Fitting a nanobody to a charged helical face of ATPase subunit I

The chemical problem at this site was how to cover a surface crowded with charges of both signs. The target, from the archaeal/vacuolar-type H+-ATPase subunit I of Paenibacillus, presented glutamates and arginines among a few hydrophobic side chains, on helices and an adjoining loop. Burying a charge costs it its water, so a binder generally has to offer a partner in return. All structures and binding effects here, however plausible, were computed rather than measured.

Target sequence: MSRISVQVEDLRRAIQQCEQLRQRLLQQVATVKGISARLQEWKGKSAEELRMKMERFVQGANAKISELEQRIRELEAYISRMLEADRSLGWG

Starting nanobody, numbered sequentially rather than by an antibody scheme: QVQLQESGGGLVQPGGSLRLSCAASGTSSLRYAAGWYRQAPGKERELVASILGSGRTNYAESVEGRFTISRDNVKNTLYLQMNSLKPEDTAMYYCRDIIRDSWGQGTQVTVSS

The predicted pose of the binder on its target:
Amino acid sequence: MSRISVQVEDLRRAIQQCEQLRQRLLQQVATVKGISARLQEWKGKSAEELRMKMERFVQGANAKISELEQRIRELEAYISRMLEADRSLGWG
Amino acid sequence: QVQLQESGGGLVQPGGSLRLSCAASGTSSLRYAAGWYRQAPGKERELVASILGSGRTNYAESVEGRFTISRDNVKNTLYLQMNSLKPEDTAMYYCRDIIRDSWGQGTQVTVSS
Repeated sequence: MSRISVQVEDLRRAIQQCEQLRQRLLQQVATVKGISARLQEWKGKSAEELRMKMERFVQGANAKISELEQRIRELEAYISRMLEADRSLGWG
Repeated sequence: QVQLQESGGGLVQPGGSLRLSCAASGTSSLRYAAGWYRQAPGKERELVASILGSGRTNYAESVEGRFTISRDNVKNTLYLQMNSLKPEDTAMYYCRDIIRDSWGQGTQVTVSS
């Protein structure tokens, strides 16, 4: 296994870690949205405050999801440049 | 999660043609290094064709001139056009995202009279 193969495997692992976190955030967003949907019948200050907090959480989580997607794209592009420079398409 | 789905395999007579497709879903992308591999019974999996992000292609000697790899970045789909098929092309064909080192489940190509 070449030095480039070891570096690529480390970068692939980083992609996997970013993807795992992205998936957890997507699951948390879905959970919070489900709770918010069940609370639509409730009125009053406490219900509105909870809905506002849940909306802020969803907005923040979506921003982090977008950042992770961007990081994954950057890692993929970096691996692509390494492979093209090394002419290593056959080493899988 | 990376998901690659091959299609287009089947039974064909020698001299015939097939076009394989591989659709990527989720966050997977076939915009960078990707390829087609095949495995015949009792043999090791081998590279058939690959394509880089630059568009540069590489082919196994046994298929050059007969097979063409291409992709559609809008559809996130990789293709293998297989012409002048021979019995020795019989194999399970796999799509690979070379960047992530992930594989599809495969599609069978059988070339027989």

In the starting model, the binder's CDR1 reached target E19 through T27 and lay against E76 and S80 through Y32. CDR2 met target E84. In CDR3, the backbone of I98 and I99 hydrogen-bonded to target R12, and R100 formed a salt bridge with E76. Mutations below are all in the binder, and the baseline means the best design up to that point.

The first variant carried G53D and I99D, and its predicted binding was far weaker than the baseline's. No reliable pose emerged. Binder G53 had bonded to target E84 through its backbone, while I99 had rested on E76, I79 and S80. Both new carboxylates would have faced glutamates, so repulsion was a plausible cause.

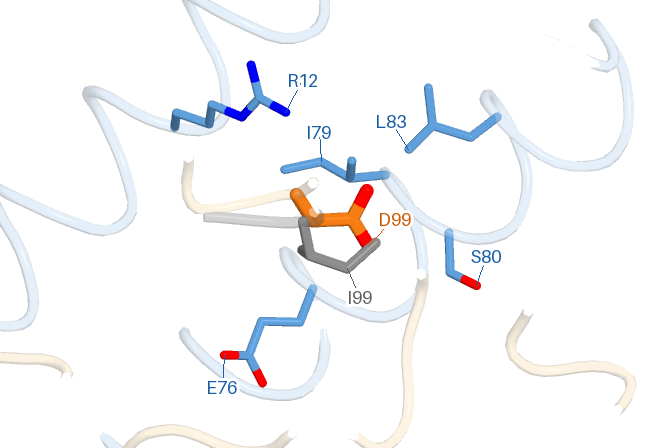
I99D laid onto the earlier pose near target R12, E76, I79 and S80, with the old side chain gray, the new one orange and target residues blue. Only one of the repeated predictions is pictured each time, with dashes for its possible hydrogen bonds; only those that persist from model to model count as bonds in the text.

With S54R in CDR2 and R100E in CDR3, the binder was expected to bind far worse. The model could not place it confidently. Reversing the charge at 100 presumably turned the salt bridge with target E76 into repulsion, though a bulky arginine at 54, beside target E84, may also have mattered.

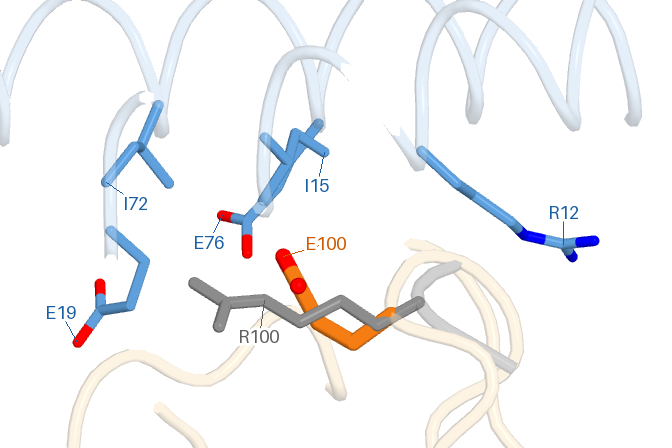
R100E laid onto the earlier pose near target R12, E19 and E76.

S54Q and I99N left predicted binding about unchanged, and were not kept. Binder Q54 only grazed target E84, and neighboring CDR2 contacts with that residue disappeared. N99, however, kept the backbone bond to target R12, still lay against I79 and S80, and hydrogen-bonded to the backbone of E76 and S80. Position 99 could apparently accommodate a neutral polar group that found partners.

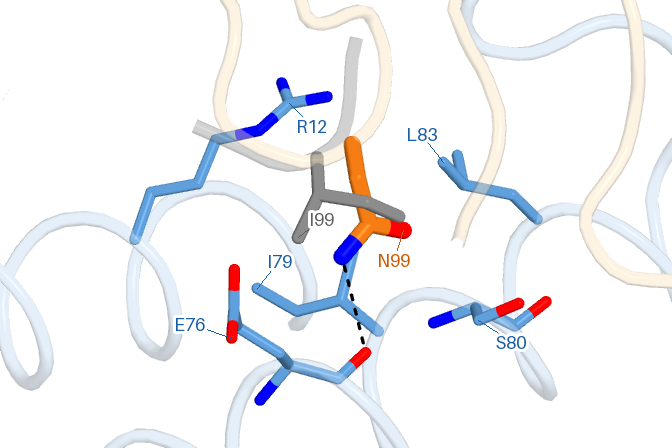
I99N among target R12, E76, I79 and S80.

Introducing Y32H and D101H decreased the computed affinity. The smaller ring at binder position 32 kept target S80 but lost E76. H101 still lay against target R12 and removed an acid from near E9, but any relief seemed insufficient to offset the lost packing or the lost negative charge beside R12.

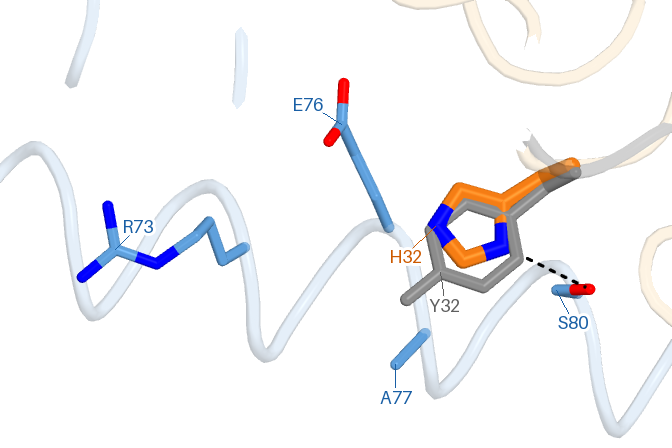
Y32H beside target E76, A77 and S80.

The S50D and R100D variant was predicted to bind far worse, and had no dependable pose. Binder S50, in CDR2, had made no steady contact, so the more evident problem was again an acid replacing the partner of target E76. A cost from D50 could not be excluded.

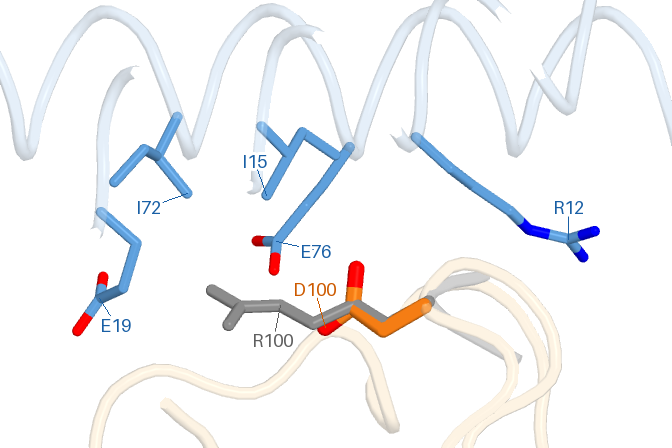
R100D laid onto the earlier pose near target R12, E19 and E76.

For T27I with D101E, modelled binding was stronger, and this became the baseline. Binder I27 traded a hydrogen bond to target E19 for packing against E19 and R22. E101 remained near target E9 but formed a salt bridge with R12, probably thanks to its extra methylene. Elsewhere, binder Y37 and S50 gained bonds to the backbone of target G90 and W91, while G53 and S54 lost their backbone bonds to E84.

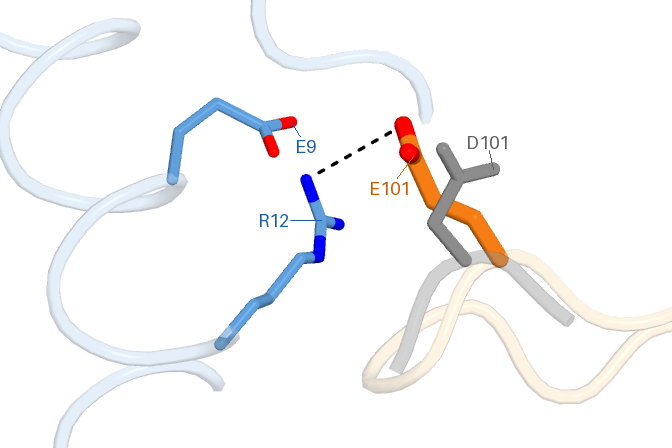
D101E beside target E9 and R12.

With S29N, S50A, L52F and R56H, the binder was expected to bind better, and all four were carried forward. In CDR1, N29 hydrogen-bonded to target E76, which serine had hardly reached. A50 gave up the bond to target W91 but stayed against it, and F52 covered L83, E84 and W91 as leucine had, perhaps more fully with its broad ring. H56 lost a salt bridge to target E84 and contact with W91, but ended a like-charge encounter with R87. Framework L47 also settled against target W91. No single mutation could be credited.

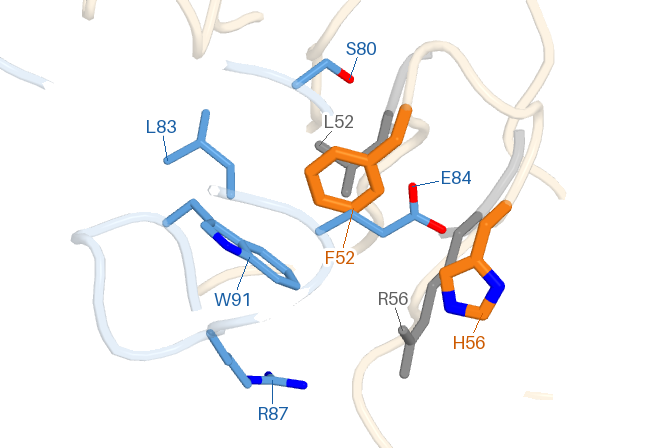
L52F and R56H near target L83, E84, R87 and W91.

I99V and R100K greatly weakened predicted binding. Both were conservative, yet the pose moved. Binder V99 lost target S80, while K100 kept the salt bridges to E19 and E76 that arginine had been making. The contacts explained little of so large a drop, though lysine offers fewer hydrogen-bond donors than arginine.

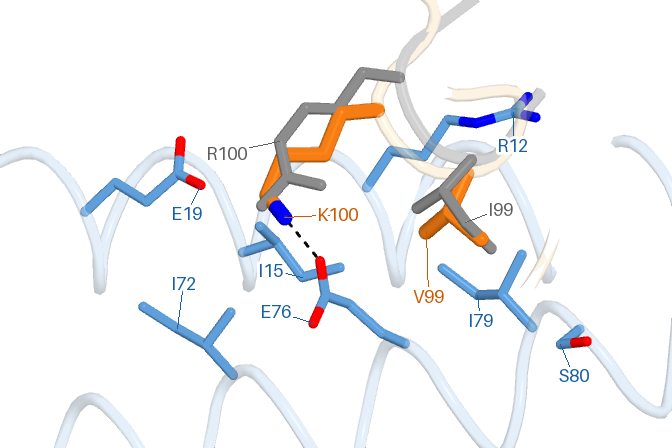
I99V and R100K near target R12, E19, E76, I79 and S80.

Introducing A50G and F52I sharply decreased the computed affinity. Without its methyl group, binder residue 50 scarcely met target W91, and I52 lost L83 while picking up R87. CDR2 regained backbone bonds to target E84, but binder N29 let go of E76. Those bonds seemed a poor exchange for hydrophobic packing.

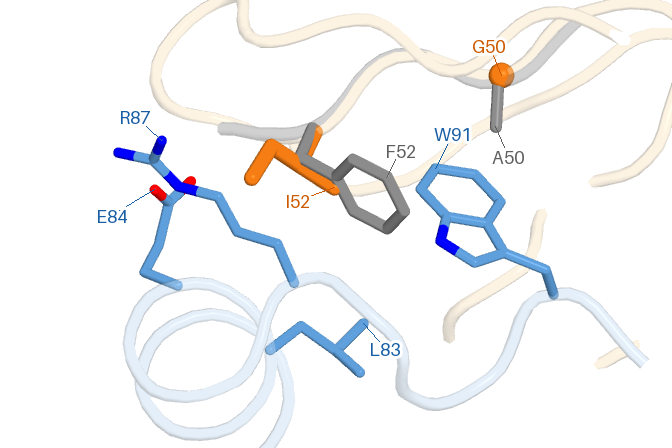
F52I and A50G near target L83, E84, R87 and W91, with the old binder laid onto the new pose.

The F52G and I99Y variant was predicted to bind far worse. No trustworthy pose was found. Glycine removed the ring covering target L83 and W91, and tyrosine may have been too large for the space by E76 and I79.

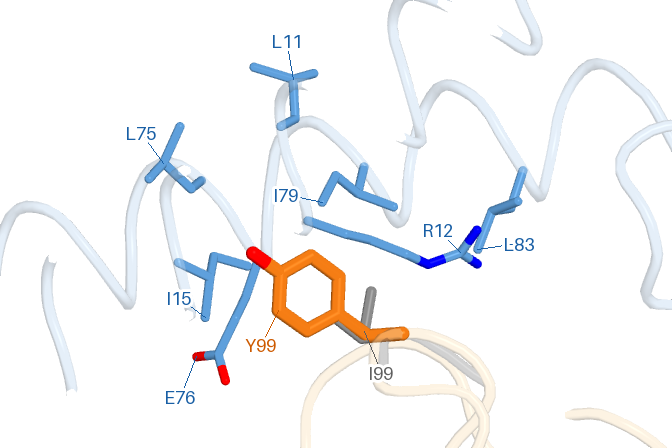
I99Y laid onto the earlier pose near target R12, I15, E76 and I79.

For I27T with S28G, modelled binding was stronger, and this became the baseline. The restored binder T27 lay against target E19 just as isoleucine had, and residue 28 made no steady contact before or after. The contacts did not explain the gain, although glycine may have let CDR1 bend more comfortably.

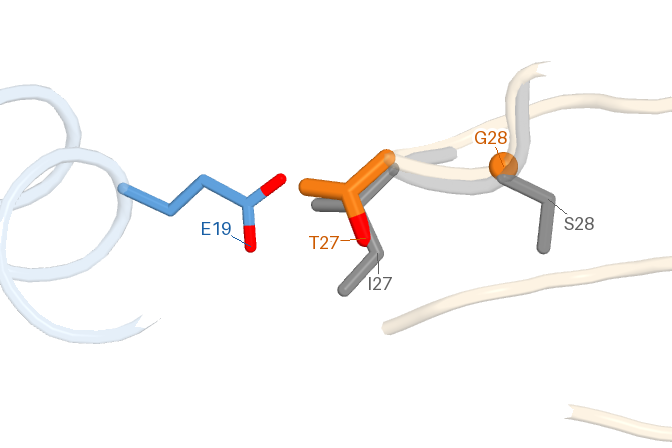
I27T and S28G near target E19.

With F52V and R96A, the binder was expected to bind far worse. V52 kept target E84 and W91 but lost L83, as isoleucine had. In CDR3, A96 could not make arginine's hydrogen bond to the backbone of target G90. The pose shifted and binder Y37 lost its bond to W91, suggesting a looser hold on the target's loop.

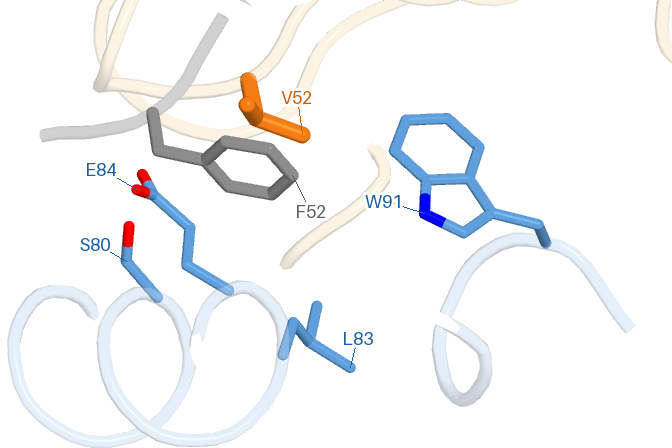
F52V near target L83, E84 and W91.

S54D and I98V greatly weakened predicted binding. Binder D54 gained a salt bridge with target R87, but put a negative charge against E84, to which serine had hydrogen-bonded. V98 kept its backbone bond to target R12 but no longer reached W91, and CDR1 lost some packing. The new ion pair apparently could not pay for all this.

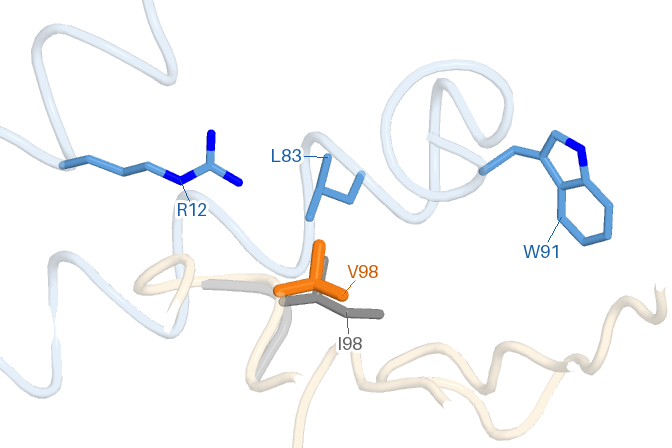
I98V near target R12, L83 and W91.

Introducing G53K and R100H sharply decreased the computed affinity. Binder K53 kept the backbone bond to target S80 and added contact with A77. H100, shorter and mostly uncharged, made only a hydrogen bond to target E76 where arginine had bridged both E19 and E76. That looked like the clearer loss, though CDR1 packing suffered too.

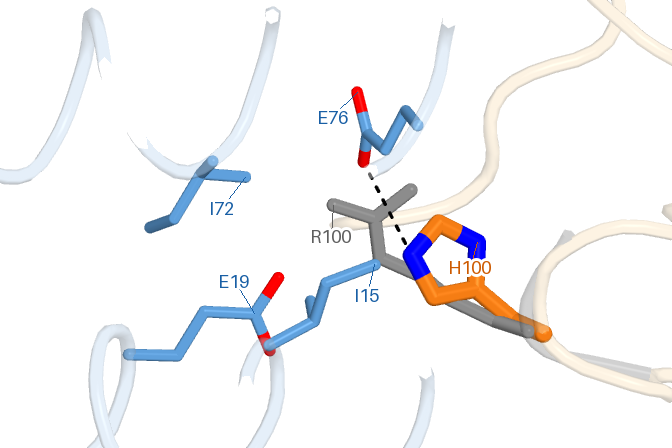
R100H near target E19 and E76.

The Y32H and N58Q variant was predicted to bind far worse. This time binder H32 lost its packing and backbone bond with target S80. In CDR2, the longer Q58 gave up asparagine's hydrogen bond to target R87 and its contact with W91. Binder Y37, A50 and F52 lost W91 as well, suggesting that the whole loop contact had been disturbed.

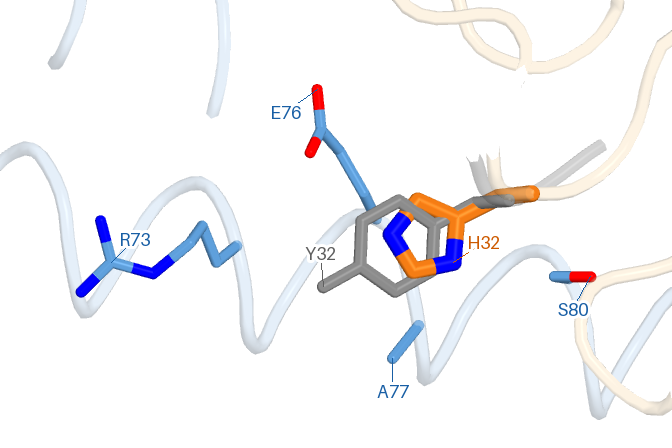
Y32H beside target E76, A77 and S80.

For G53K with E101D, modelled binding was far weaker. Binder K53 again kept the bond to target S80, while the shorter D101 lost the salt bridge with R12 and stayed near E9. This supported glutamate at 101, but both K53 variants also lost packing by binder N29 and Y32, so lysine may have shared the blame.

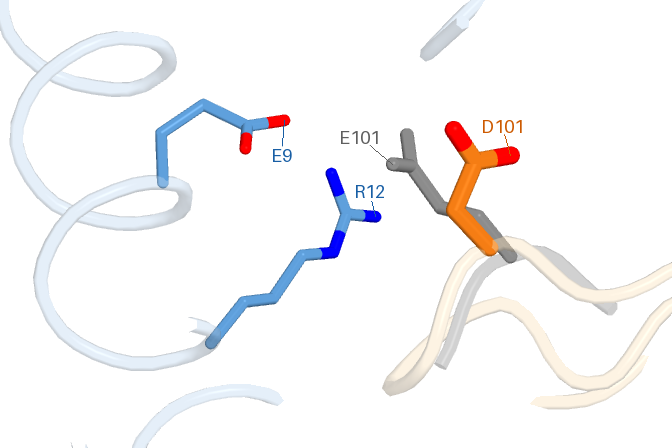
E101D beside target E9 and R12.

The best design overall came from the I27T and S28G variant. It differed from the start by S28G, S29N, S50A, L52F, R56H and D101E, had a confidently modelled interface, and was predicted to bind far better.

Final sequence: QVQLQESGGGLVQPGGSLRLSCAASGTGNLRYAAGWYRQAPGKERELVAAIFGSGHTNYAESVEGRFTISRDNVKNTLYLQMNSLKPEDTAMYYCRDIIRESWGQGTQVTVSS

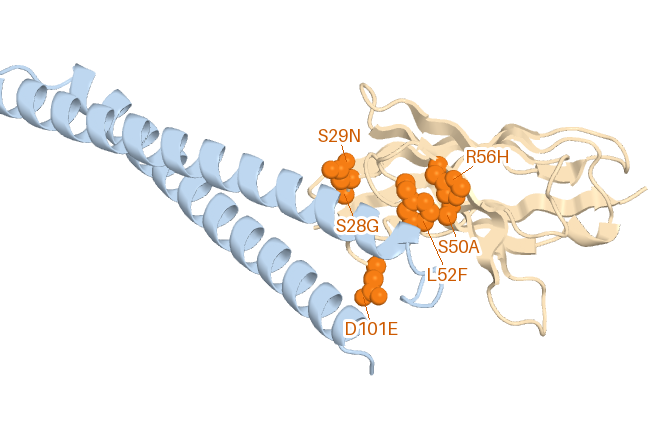
The final complex, with the target pale blue, the binder pale orange and side chains that differ from the start as orange spheres.

Since mutations always came in groups, preferences at single positions remained inferences. On the helices, the predictions favored charged side chains long enough to reach their partners: binder R100 between target E19 and E76, and E101 against R12. They also favored CDR3 backbone bonds to target R12, a tyrosine at binder 32 across E76, A77 and S80, and a hydrogen-bond donor at 29 for E76. Binder position 99 suited isoleucine, with asparagine apparently tolerated.

Around target W91, the predictions favored close packing from binder L47, A50, F52 and I98, with the phenylalanine also covering L83. Binder Y37, N58 and R96 supplied hydrogen bonds to that loop, and neutral S54 and H56 met target E84. The predictions argued against acids facing target E76 or E84, smaller side chains around W91, histidine at binder 32, lysine at 53, and any of the replacements tried for R100, even one that kept its charge.